# An antibody Fv against the strands and cysteine loops of Dph3

The binder covered a patch of diphthamide biosynthesis protein 3 (Dph3) where short β-strands, carrying a mix of aromatic and charged side chains, meet loops that hold cysteines. All structures and effects on binding described here were estimates from a structure prediction model, and none was measured.

Target sequence: MAVYHDEVEIEDFEYDEDTETYFYPCPCGDRFAITKEDLENGEEVATCPSCSLIVRVIYDKVSTGHIITTL

Starting Fv: VH: DVQLQESGPSLVKPSQTLSLTCSVTGDTISYGQWSWIRKFPGNRLEYMGYVGEYGSPSYNPSLKSRISITRDTSKNQYYLDLNSVTTEDTATYYCANNAVDYWGQGTLVTVSA VL: DIVLTQSPATLSVTPGNSVSLSCRASQSVKPFLHWYQQKSHESPRLLIKYVGFGLSGIPSRFRGRGRGTRFRLSINSVETEDFGMYFCQQNHSDPYTFGGGTKLEIK

The predicted pose of the binder on its target:
Amino acid sequence: MAVYHDEVEIEDFEYDEDTETYFYPCPCGDRFAITKEDLENGEEVATCPSCSLIVRVIYDKVSTGHIITTL
Amino acid sequence: DVQLQESGPSLVKPSQTLSLTCSVTGDTISYGQWSWIRKFPGNRLEYMGYVGEYGSPSYNPSLKSRISITRDTSKNQYYLDLNSVTTEDTATYYCANNAVDYWGQGTLVTVSA
Amino acid sequence: DIVLTQSPATLSVTPGNSVSLSCRASQSVKPFLHWYQQKSHESPRLLIKYVGFGLSGIPSRFRGRGRGTRFRLSINSVETEDFGMYFCQQNHSDPYTFGGGTKLEIK
Repeated sequence: MAVYHDEVEIEDFEYDEDTETYFYPCPCGDRFAITKEDLENGEEVATCPSCSLIVRVIYDKVSTGHIITTL
Repeated sequence: DVQLQESGPSLVKPSQTLSLTCSVTGDTISYGQWSWIRKFPGNRLEYMGYVGEYGSPSYNPSLKSRISITRDTSKNQYYLDLNSVTTEDTATYYCANNAVDYWGQGTLVTVSA
Repeated sequence: DIVLTQSPATLSVTPGNSVSLSCRASQSVKPFLHWYQQKSHESPRLLIKYVGFGLSGIPSRFRGRGRGTRFRLSINSVETEDFGMYFCQQNHSDPYTFGGGTKLEIK
């Protein structure tokens, strides 16, 4: 049911150290955003605050040894 | 080169409905968020709400059911209706699309008996 | 609703001096915190988007930073055209909200 505008590798996002946030350009003129904390919590969806578009973020959750590897 | 322009009455009596139009040129309102923002005497800004894709609105709860934001994509206009106004609704009203920092020049609406 | 508390309400400064304006959010909004300037008789203008991203054409003397719920707008070496109102704004959660504003005025 969710319709992603795109599926984007995390390496293609622009990382901002000050906010610890990954950004990717949105067609509406704003940006998709997902925080480092969200990624660490297993979030896969970057949202744009100015429209309804979403992107699926592709990254390797298992190799980081996170909460996702525990039941 | 996008322009937004507010139009409507500058004086409204208490208990009436305040109705404003935002005319947009240079871009389509069919997508994105198209907002109304007002600035009260004393320099306080309030985000009133927006109309988004498919005409779906989002409203500030402080305005409860008094507010309606609608659009007409064939005219490339969107509208503010604010019911049952009081003198506390006196403000400068702006239409805006903040994703790309587009603002109208603002229109002062005075609510006075 | 997310409350943005700006301080001070008024800041008097001699041109050439530097200032820092504060915005505190009632809950986490990072990175969706933005700064607007509004001069007399003008519409608001976006200065800083996403805490620290200066818009094209905005002088580099404007810098934003923040962590958690605490955000600051710094203006190094204030110029006479900088006087006016400054608002922080969040679009993390509906309804979007503005801070109460800081008036920057000449001392």

Binder residues carry the prefix H: or L: for the heavy or light chain, and target residues have none. Numbering runs sequentially along each chain and follows no antibody scheme.

At the start, the light chain lay over the strand residues D16, F23, D30 and R31, with L:K49 forming a salt bridge to D30. Both chains reached the loop around P49. Each round modified the working design, meaning the best one so far.

## The strand face and its borders

Round 1 tried H:A99F in CDR-H3, and predicted affinity turned out lower. The alanine had rested against D30, whereas the phenylalanine variant had no reliable pose. A large, purely hydrophobic ring may have been a poor neighbour for that carboxylate.

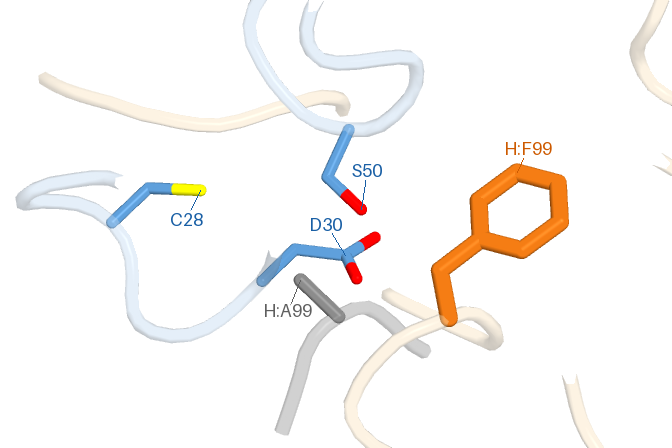
Close-up of H:A99F near C28, D30 and S50, with the old side chain in gray, the new one in orange and target residues in blue. The close-ups each come from a single predicted structure, whose polar contacts are dashed; the text goes by what most predictions agree on, which may be fewer bonds.

In round 2, L:Y50F in CDR-L2 was predicted to be about neutral for binding. The tyrosine had packed against F23 and R31 and hydrogen-bonded to D30. Phenylalanine gave up that bond but kept the packing and added A33 and P49. Nearby, CDR-L1 traded contacts with T19 for T35, and H:Q33 lost its bond to the P49 backbone. The hydroxyl seemed dispensable, though the tie left tyrosine in place.

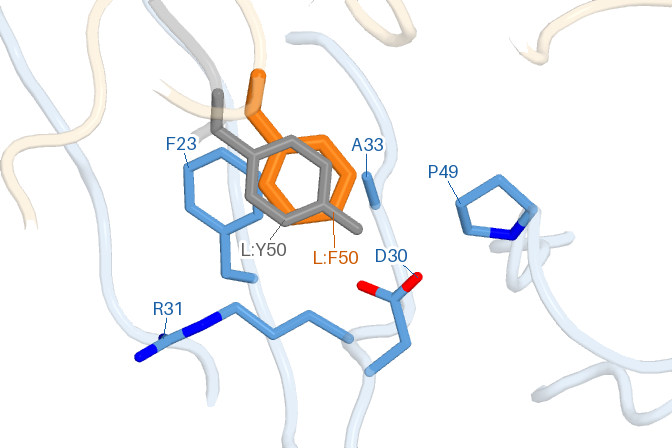
L:Y50F with F23, D30, R31, A33 and P49.

Round 3 combined L:F32Y/L:F53I/L:N91K, which was predicted to bind worse than the working design. L:F32 had covered A33 and P49, L:F53 had lain against D16, F23 and R31, and L:N91 had only grazed P49 and S50. The model could not place the variant with confidence, and the loss could not be pinned on any one substitution.

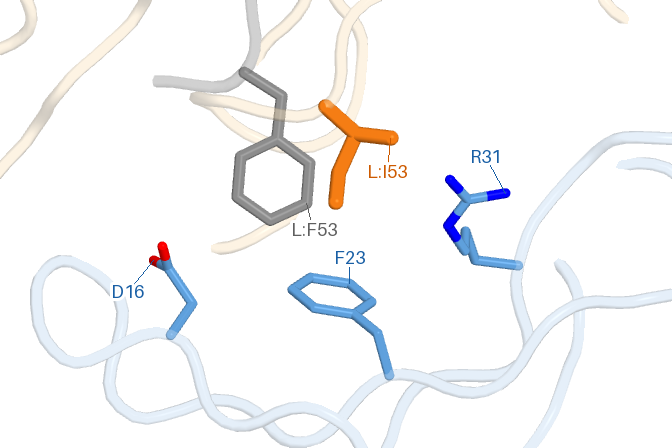
L:F53I with D16, F23 and R31.

After L:F53H in round 4, predicted affinity was essentially unchanged. Histidine still packed against D16 and F23, and it formed hydrogen bonds to D16 and R31. A polar ring suited those charged neighbours, but its bonds perhaps only repaid the cost of shedding water. Phenylalanine stayed.

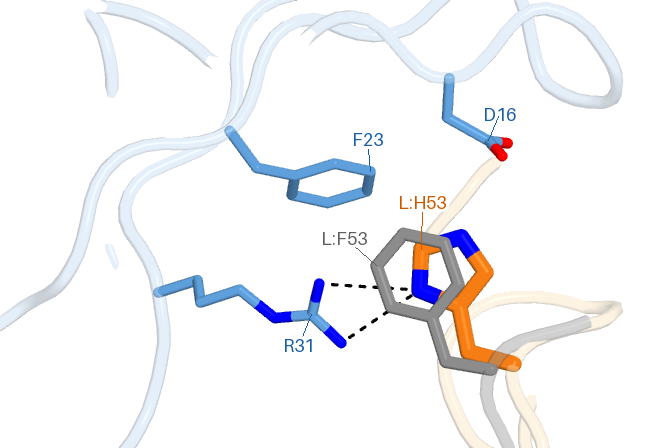
L:F53H with D16, F23 and R31.

Round 5 brought H:E53H/L:P31W/L:F53Y, a set computed to be detrimental to binding. H:E53 had been just within reach of C51 and S52, L:P31 had sat against T19, T21 and F23, and L:F53 had held its place by D16, F23 and R31. No dependable pose emerged. Tryptophan may have crowded the proline's site, but this combination could not establish that.

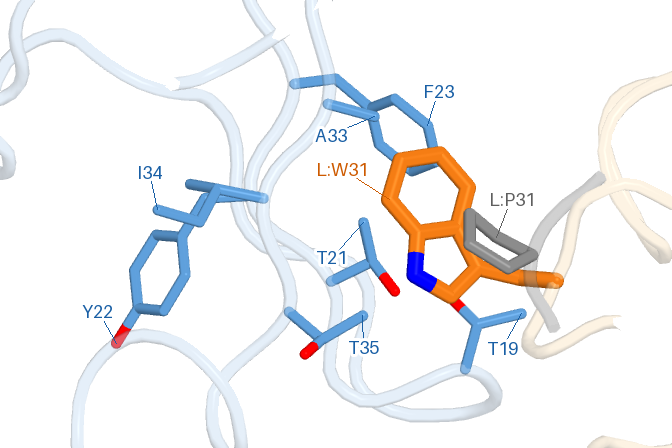
L:P31W, laid onto the earlier design's pose, with target residues including T19, T21, F23 and T35.

## The heavy chain at the cysteine loops

In round 6, H:Q33R in CDR-H1 was predicted to bind better than the working design. Glutamine had hydrogen-bonded to the P49 backbone and packed against S50. Arginine kept these interactions and added packing on C51 and a bond to its backbone. Its length and multiple hydrogen-bond donors likely suited the loop's exposed carbonyls. The substitution was carried forward.

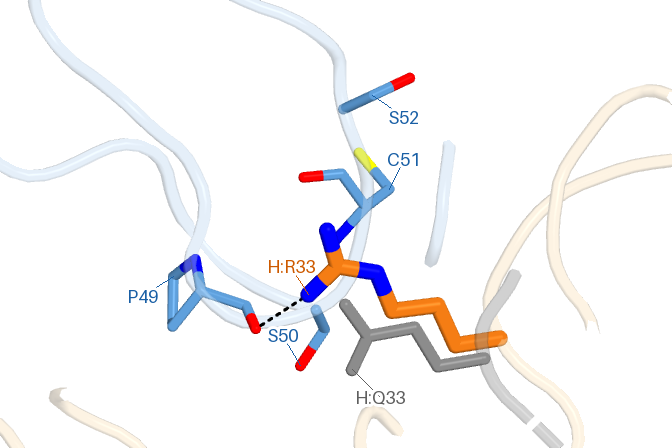
H:Q33R with P49, S50, C51 and S52.

With H:A99H in round 7, predicted affinity came out higher. Where alanine had touched D30, histidine packed against C28 and G29 and hydrogen-bonded to the C28 backbone. The H:N98 backbone also gained a bond to S50, although H:R33 lost its bond to C51. Unlike the phenylalanine of round 1, this ring could pair with a polar backbone group, which plausibly explained the difference. It joined the working design.

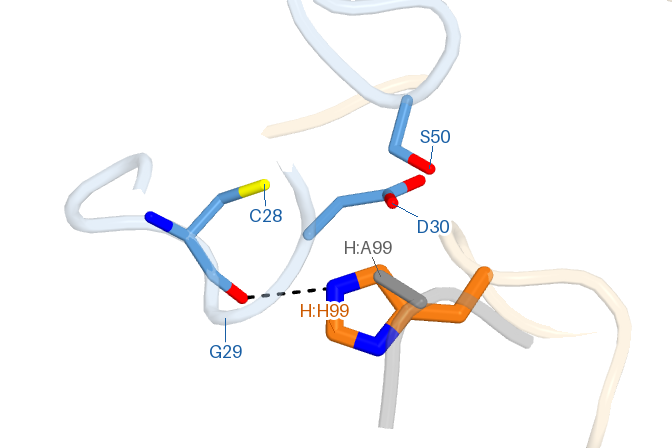
H:A99H with C28, G29, D30 and S50.

## Around P49 and the neighbouring loops

Round 8 tested L:N91S in CDR-L3, which was predicted to be strongly detrimental. By now the asparagine packed against P49, and the shorter serine hardly reached it. A gap beside the proline ring was a plausible cause, though the penalty was large for so small a change in contact.

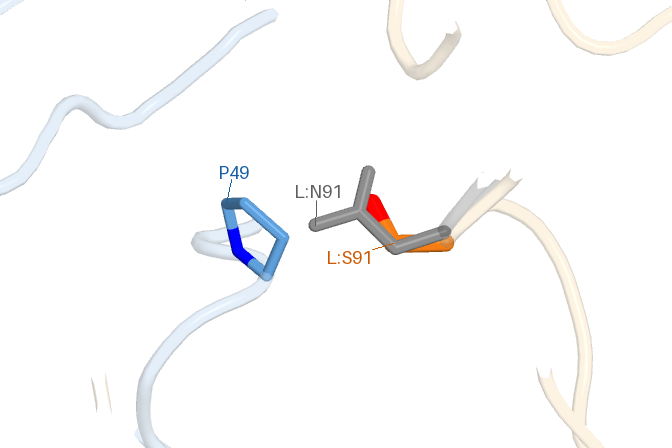
L:N91S with P49.

Relative to the working design, L:Y50R in round 9 was expected to bind far worse. Tyrosine had packed against F23, D30 and R31 while bonding to D30, and the arginine variant found no convincing pose. Arginine might have paired with D30, but it also put positive charge near R31 and L:K49. Since phenylalanine had been tolerated, the aromatic ring looked like the important feature.

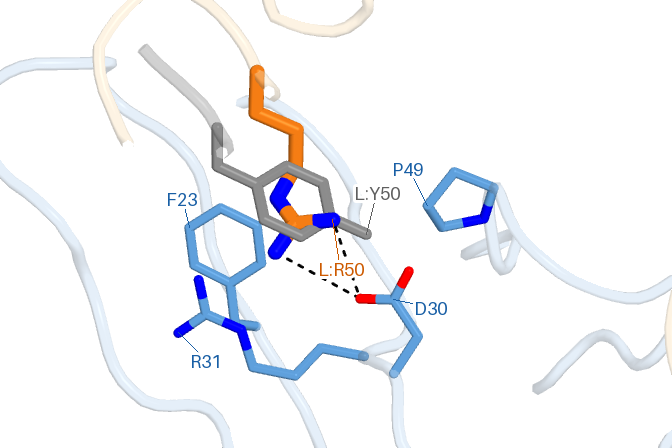
L:Y50R with F23, D30, R31 and P49.

Predicted affinity following H:Y31N in round 10 stayed about level. Neither side chain at this CDR-H1 position made lasting contact with the target, which fitted the lack of effect. Tyrosine was retained.

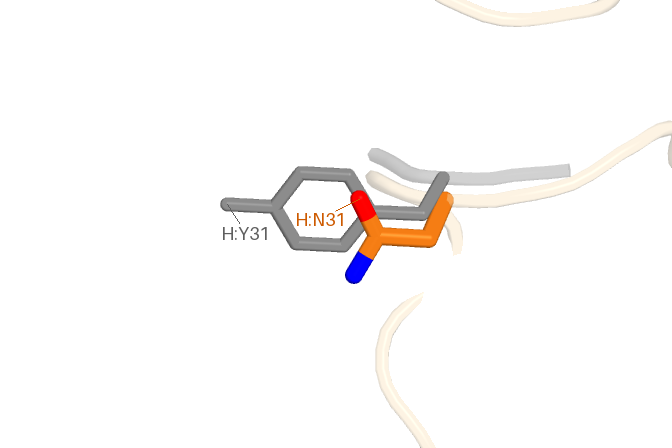
H:Y31N, with no target residue close enough to be drawn.

In round 11, L:Y96M in CDR-L3 was computed to be very harmful to binding. The tyrosine had hydrogen-bonded to the P49 backbone, while methionine, lacking a hydroxyl, made no steady contact. H:R33 also lost its hold on P49 and S50, and a new bond from H:H99 to S50 did not compensate. The tyrosine apparently helped seat this loop between the two chains.

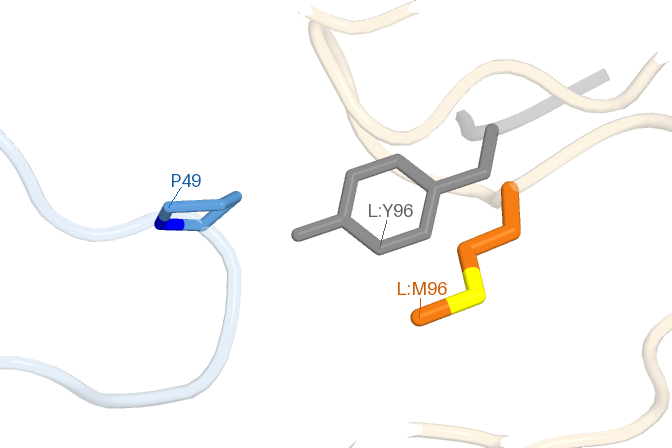
L:Y96M with P49.

Round 12 introduced H:G32P, which was predicted to bind much worse than the working design. Glycine had only brushed S50 and C51. Proline packed against C28, and H:Y31 reached L53 of the target, but H:H99 lost its packing and bond at C28 and H:N98 lost its bond to S50. The rigid proline may have reshaped CDR-H1 and displaced the better-suited histidine.

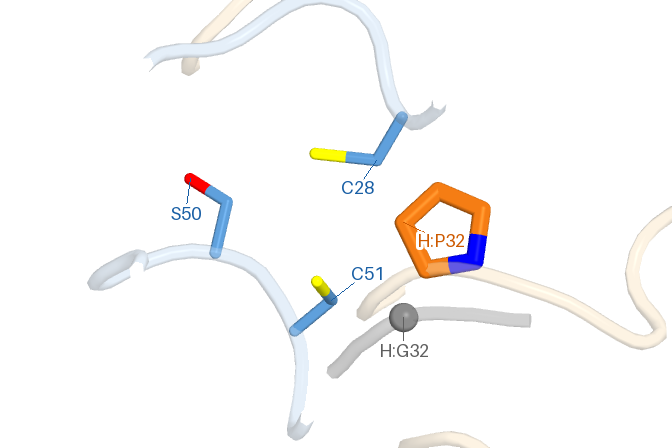
H:G32P with C28, S50 and C51.

## The rim and centre of the footprint

Round 13 combined H:Y31N/H:G32K/L:G52H, and predicted affinity rose. Neither H:N31 nor H:K32 made steady contact. In CDR-L2, where glycine had made none either, L:H52 hydrogen-bonded to D16 and packed against D16 and D18. H:R33 regained its bond to the C51 backbone while losing a backbone-to-backbone bond with S50.

Histidine at an acidic edge was an appealing explanation, and H:Y31N alone had been neutral. Still, an indirect effect of H:G32K could not be excluded. All three substitutions were carried forward.

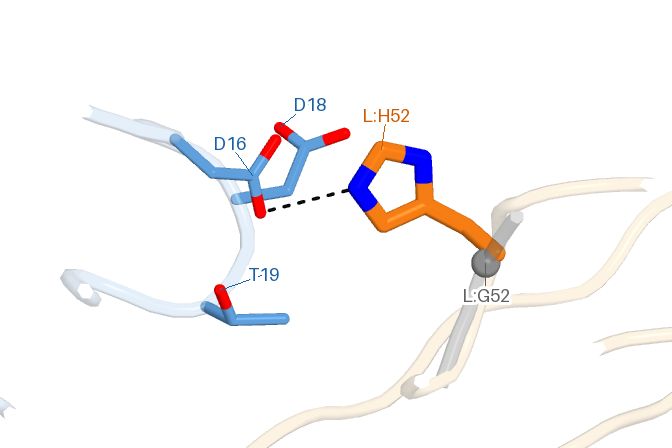
L:G52H with D16, D18 and T19.

For binding, L:P31L in round 14 was predicted to be highly detrimental. Leucine touched the same residues as proline: T19, T21 and F23. L:K30 left T19 and formed a salt bridge with D38, and L:R67 formed one with E20. The contacts did not explain the large drop. Proline may have been holding CDR-L1 in a favorable shape.

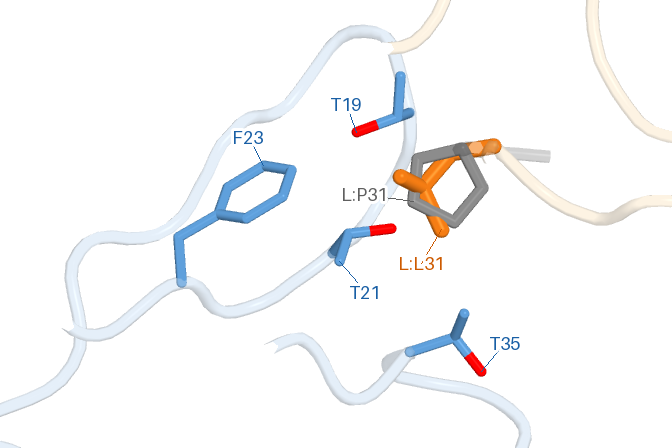
L:P31L with T19, T21, F23 and T35.

Compared with the working design, H:H99F in round 15 was computed to bind far worse. Histidine's bond to the C28 backbone and its packing on C28 and G29 disappeared, and phenylalanine lay against D30 and S50 instead. Together with rounds 1 and 7, this suggested that a ring helped here only if it could hydrogen-bond.

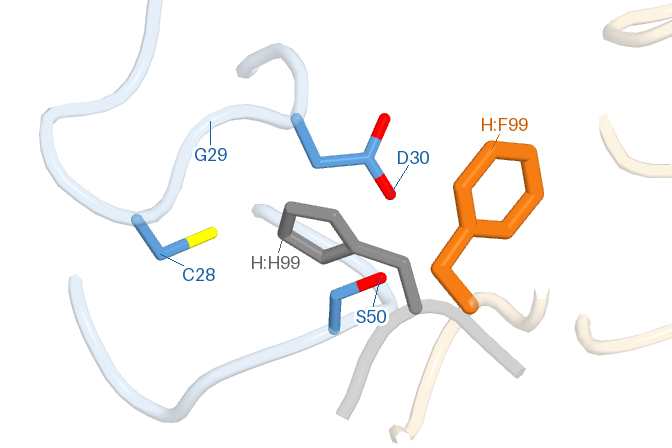
H:H99F with C28, G29, D30 and S50.

Following L:N91Q in round 16, predicted affinity remained about the same. Glutamine packed against P49 as asparagine had. Either amide apparently reached far enough where serine had fallen short, and asparagine was kept.

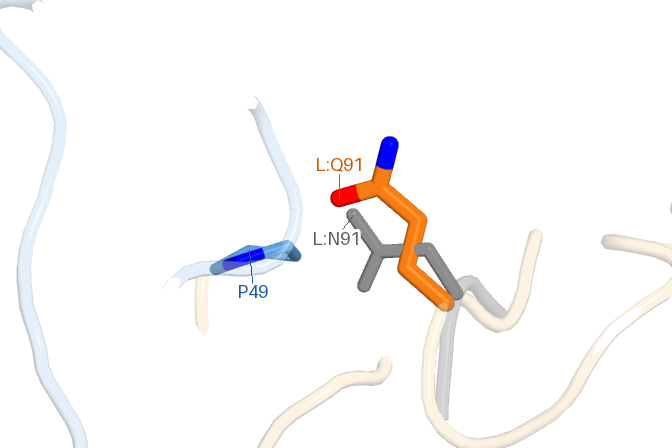
L:N91Q with P49.

## What this surface wants

The best design was the one from round 13, carrying H:Y31N/H:G32K/H:Q33R/H:A99H/L:G52H. It had a confidently modelled interface and was predicted to bind far better than the starting Fv.

Final Fv: VH: DVQLQESGPSLVKPSQTLSLTCSVTGDTISNKRWSWIRKFPGNRLEYMGYVGEYGSPSYNPSLKSRISITRDTSKNQYYLDLNSVTTEDTATYYCANNHVDYWGQGTLVTVSA VL: DIVLTQSPATLSVTPGNSVSLSCRASQSVKPFLHWYQQKSHESPRLLIKYVHFGLSGIPSRFRGRGRGTRFRLSINSVETEDFGMYFCQQNHSDPYTFGGGTKLEIK

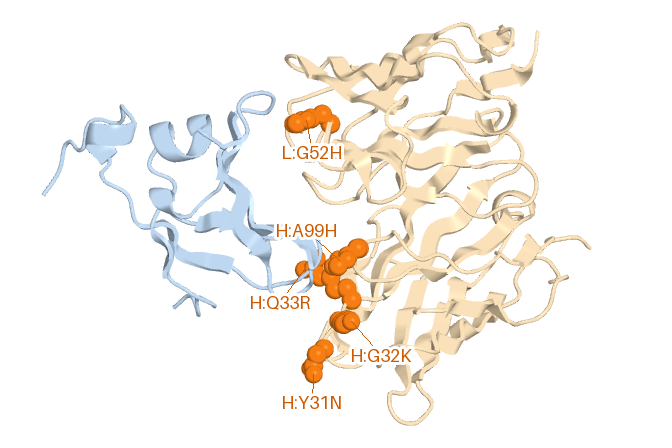
The final complex, with the target in pale blue, the binder in pale orange and side chains that differ from the start as orange spheres.

At the cysteine loops, the predictions favored side chains that hydrogen-bond to the target's backbone: H:R33 to P49 and C51, H:H99 to C28, and L:Y96 to P49. An amide at L:91, asparagine or glutamine, suited the packing against P49. H:E53 also bonded to S52 in the final model, but was never tested alone.

On the strand face, they favored an aromatic ring at L:50, phenylalanine or histidine at L:53, and proline at L:31, all meeting F23. L:F32 on A33 and P49 and the salt bridge from L:K49 to D30 completed the patch. L:H52 extended it along D16 and D18, although its own contribution was not isolated.

The predictions argued against phenylalanine at H:99, proline at H:32, leucine at L:31, arginine at L:50, serine at L:91 and methionine at L:96. New contacts elsewhere did not make up for disturbing the backbone hydrogen bonds or replacing the proline in CDR-L1.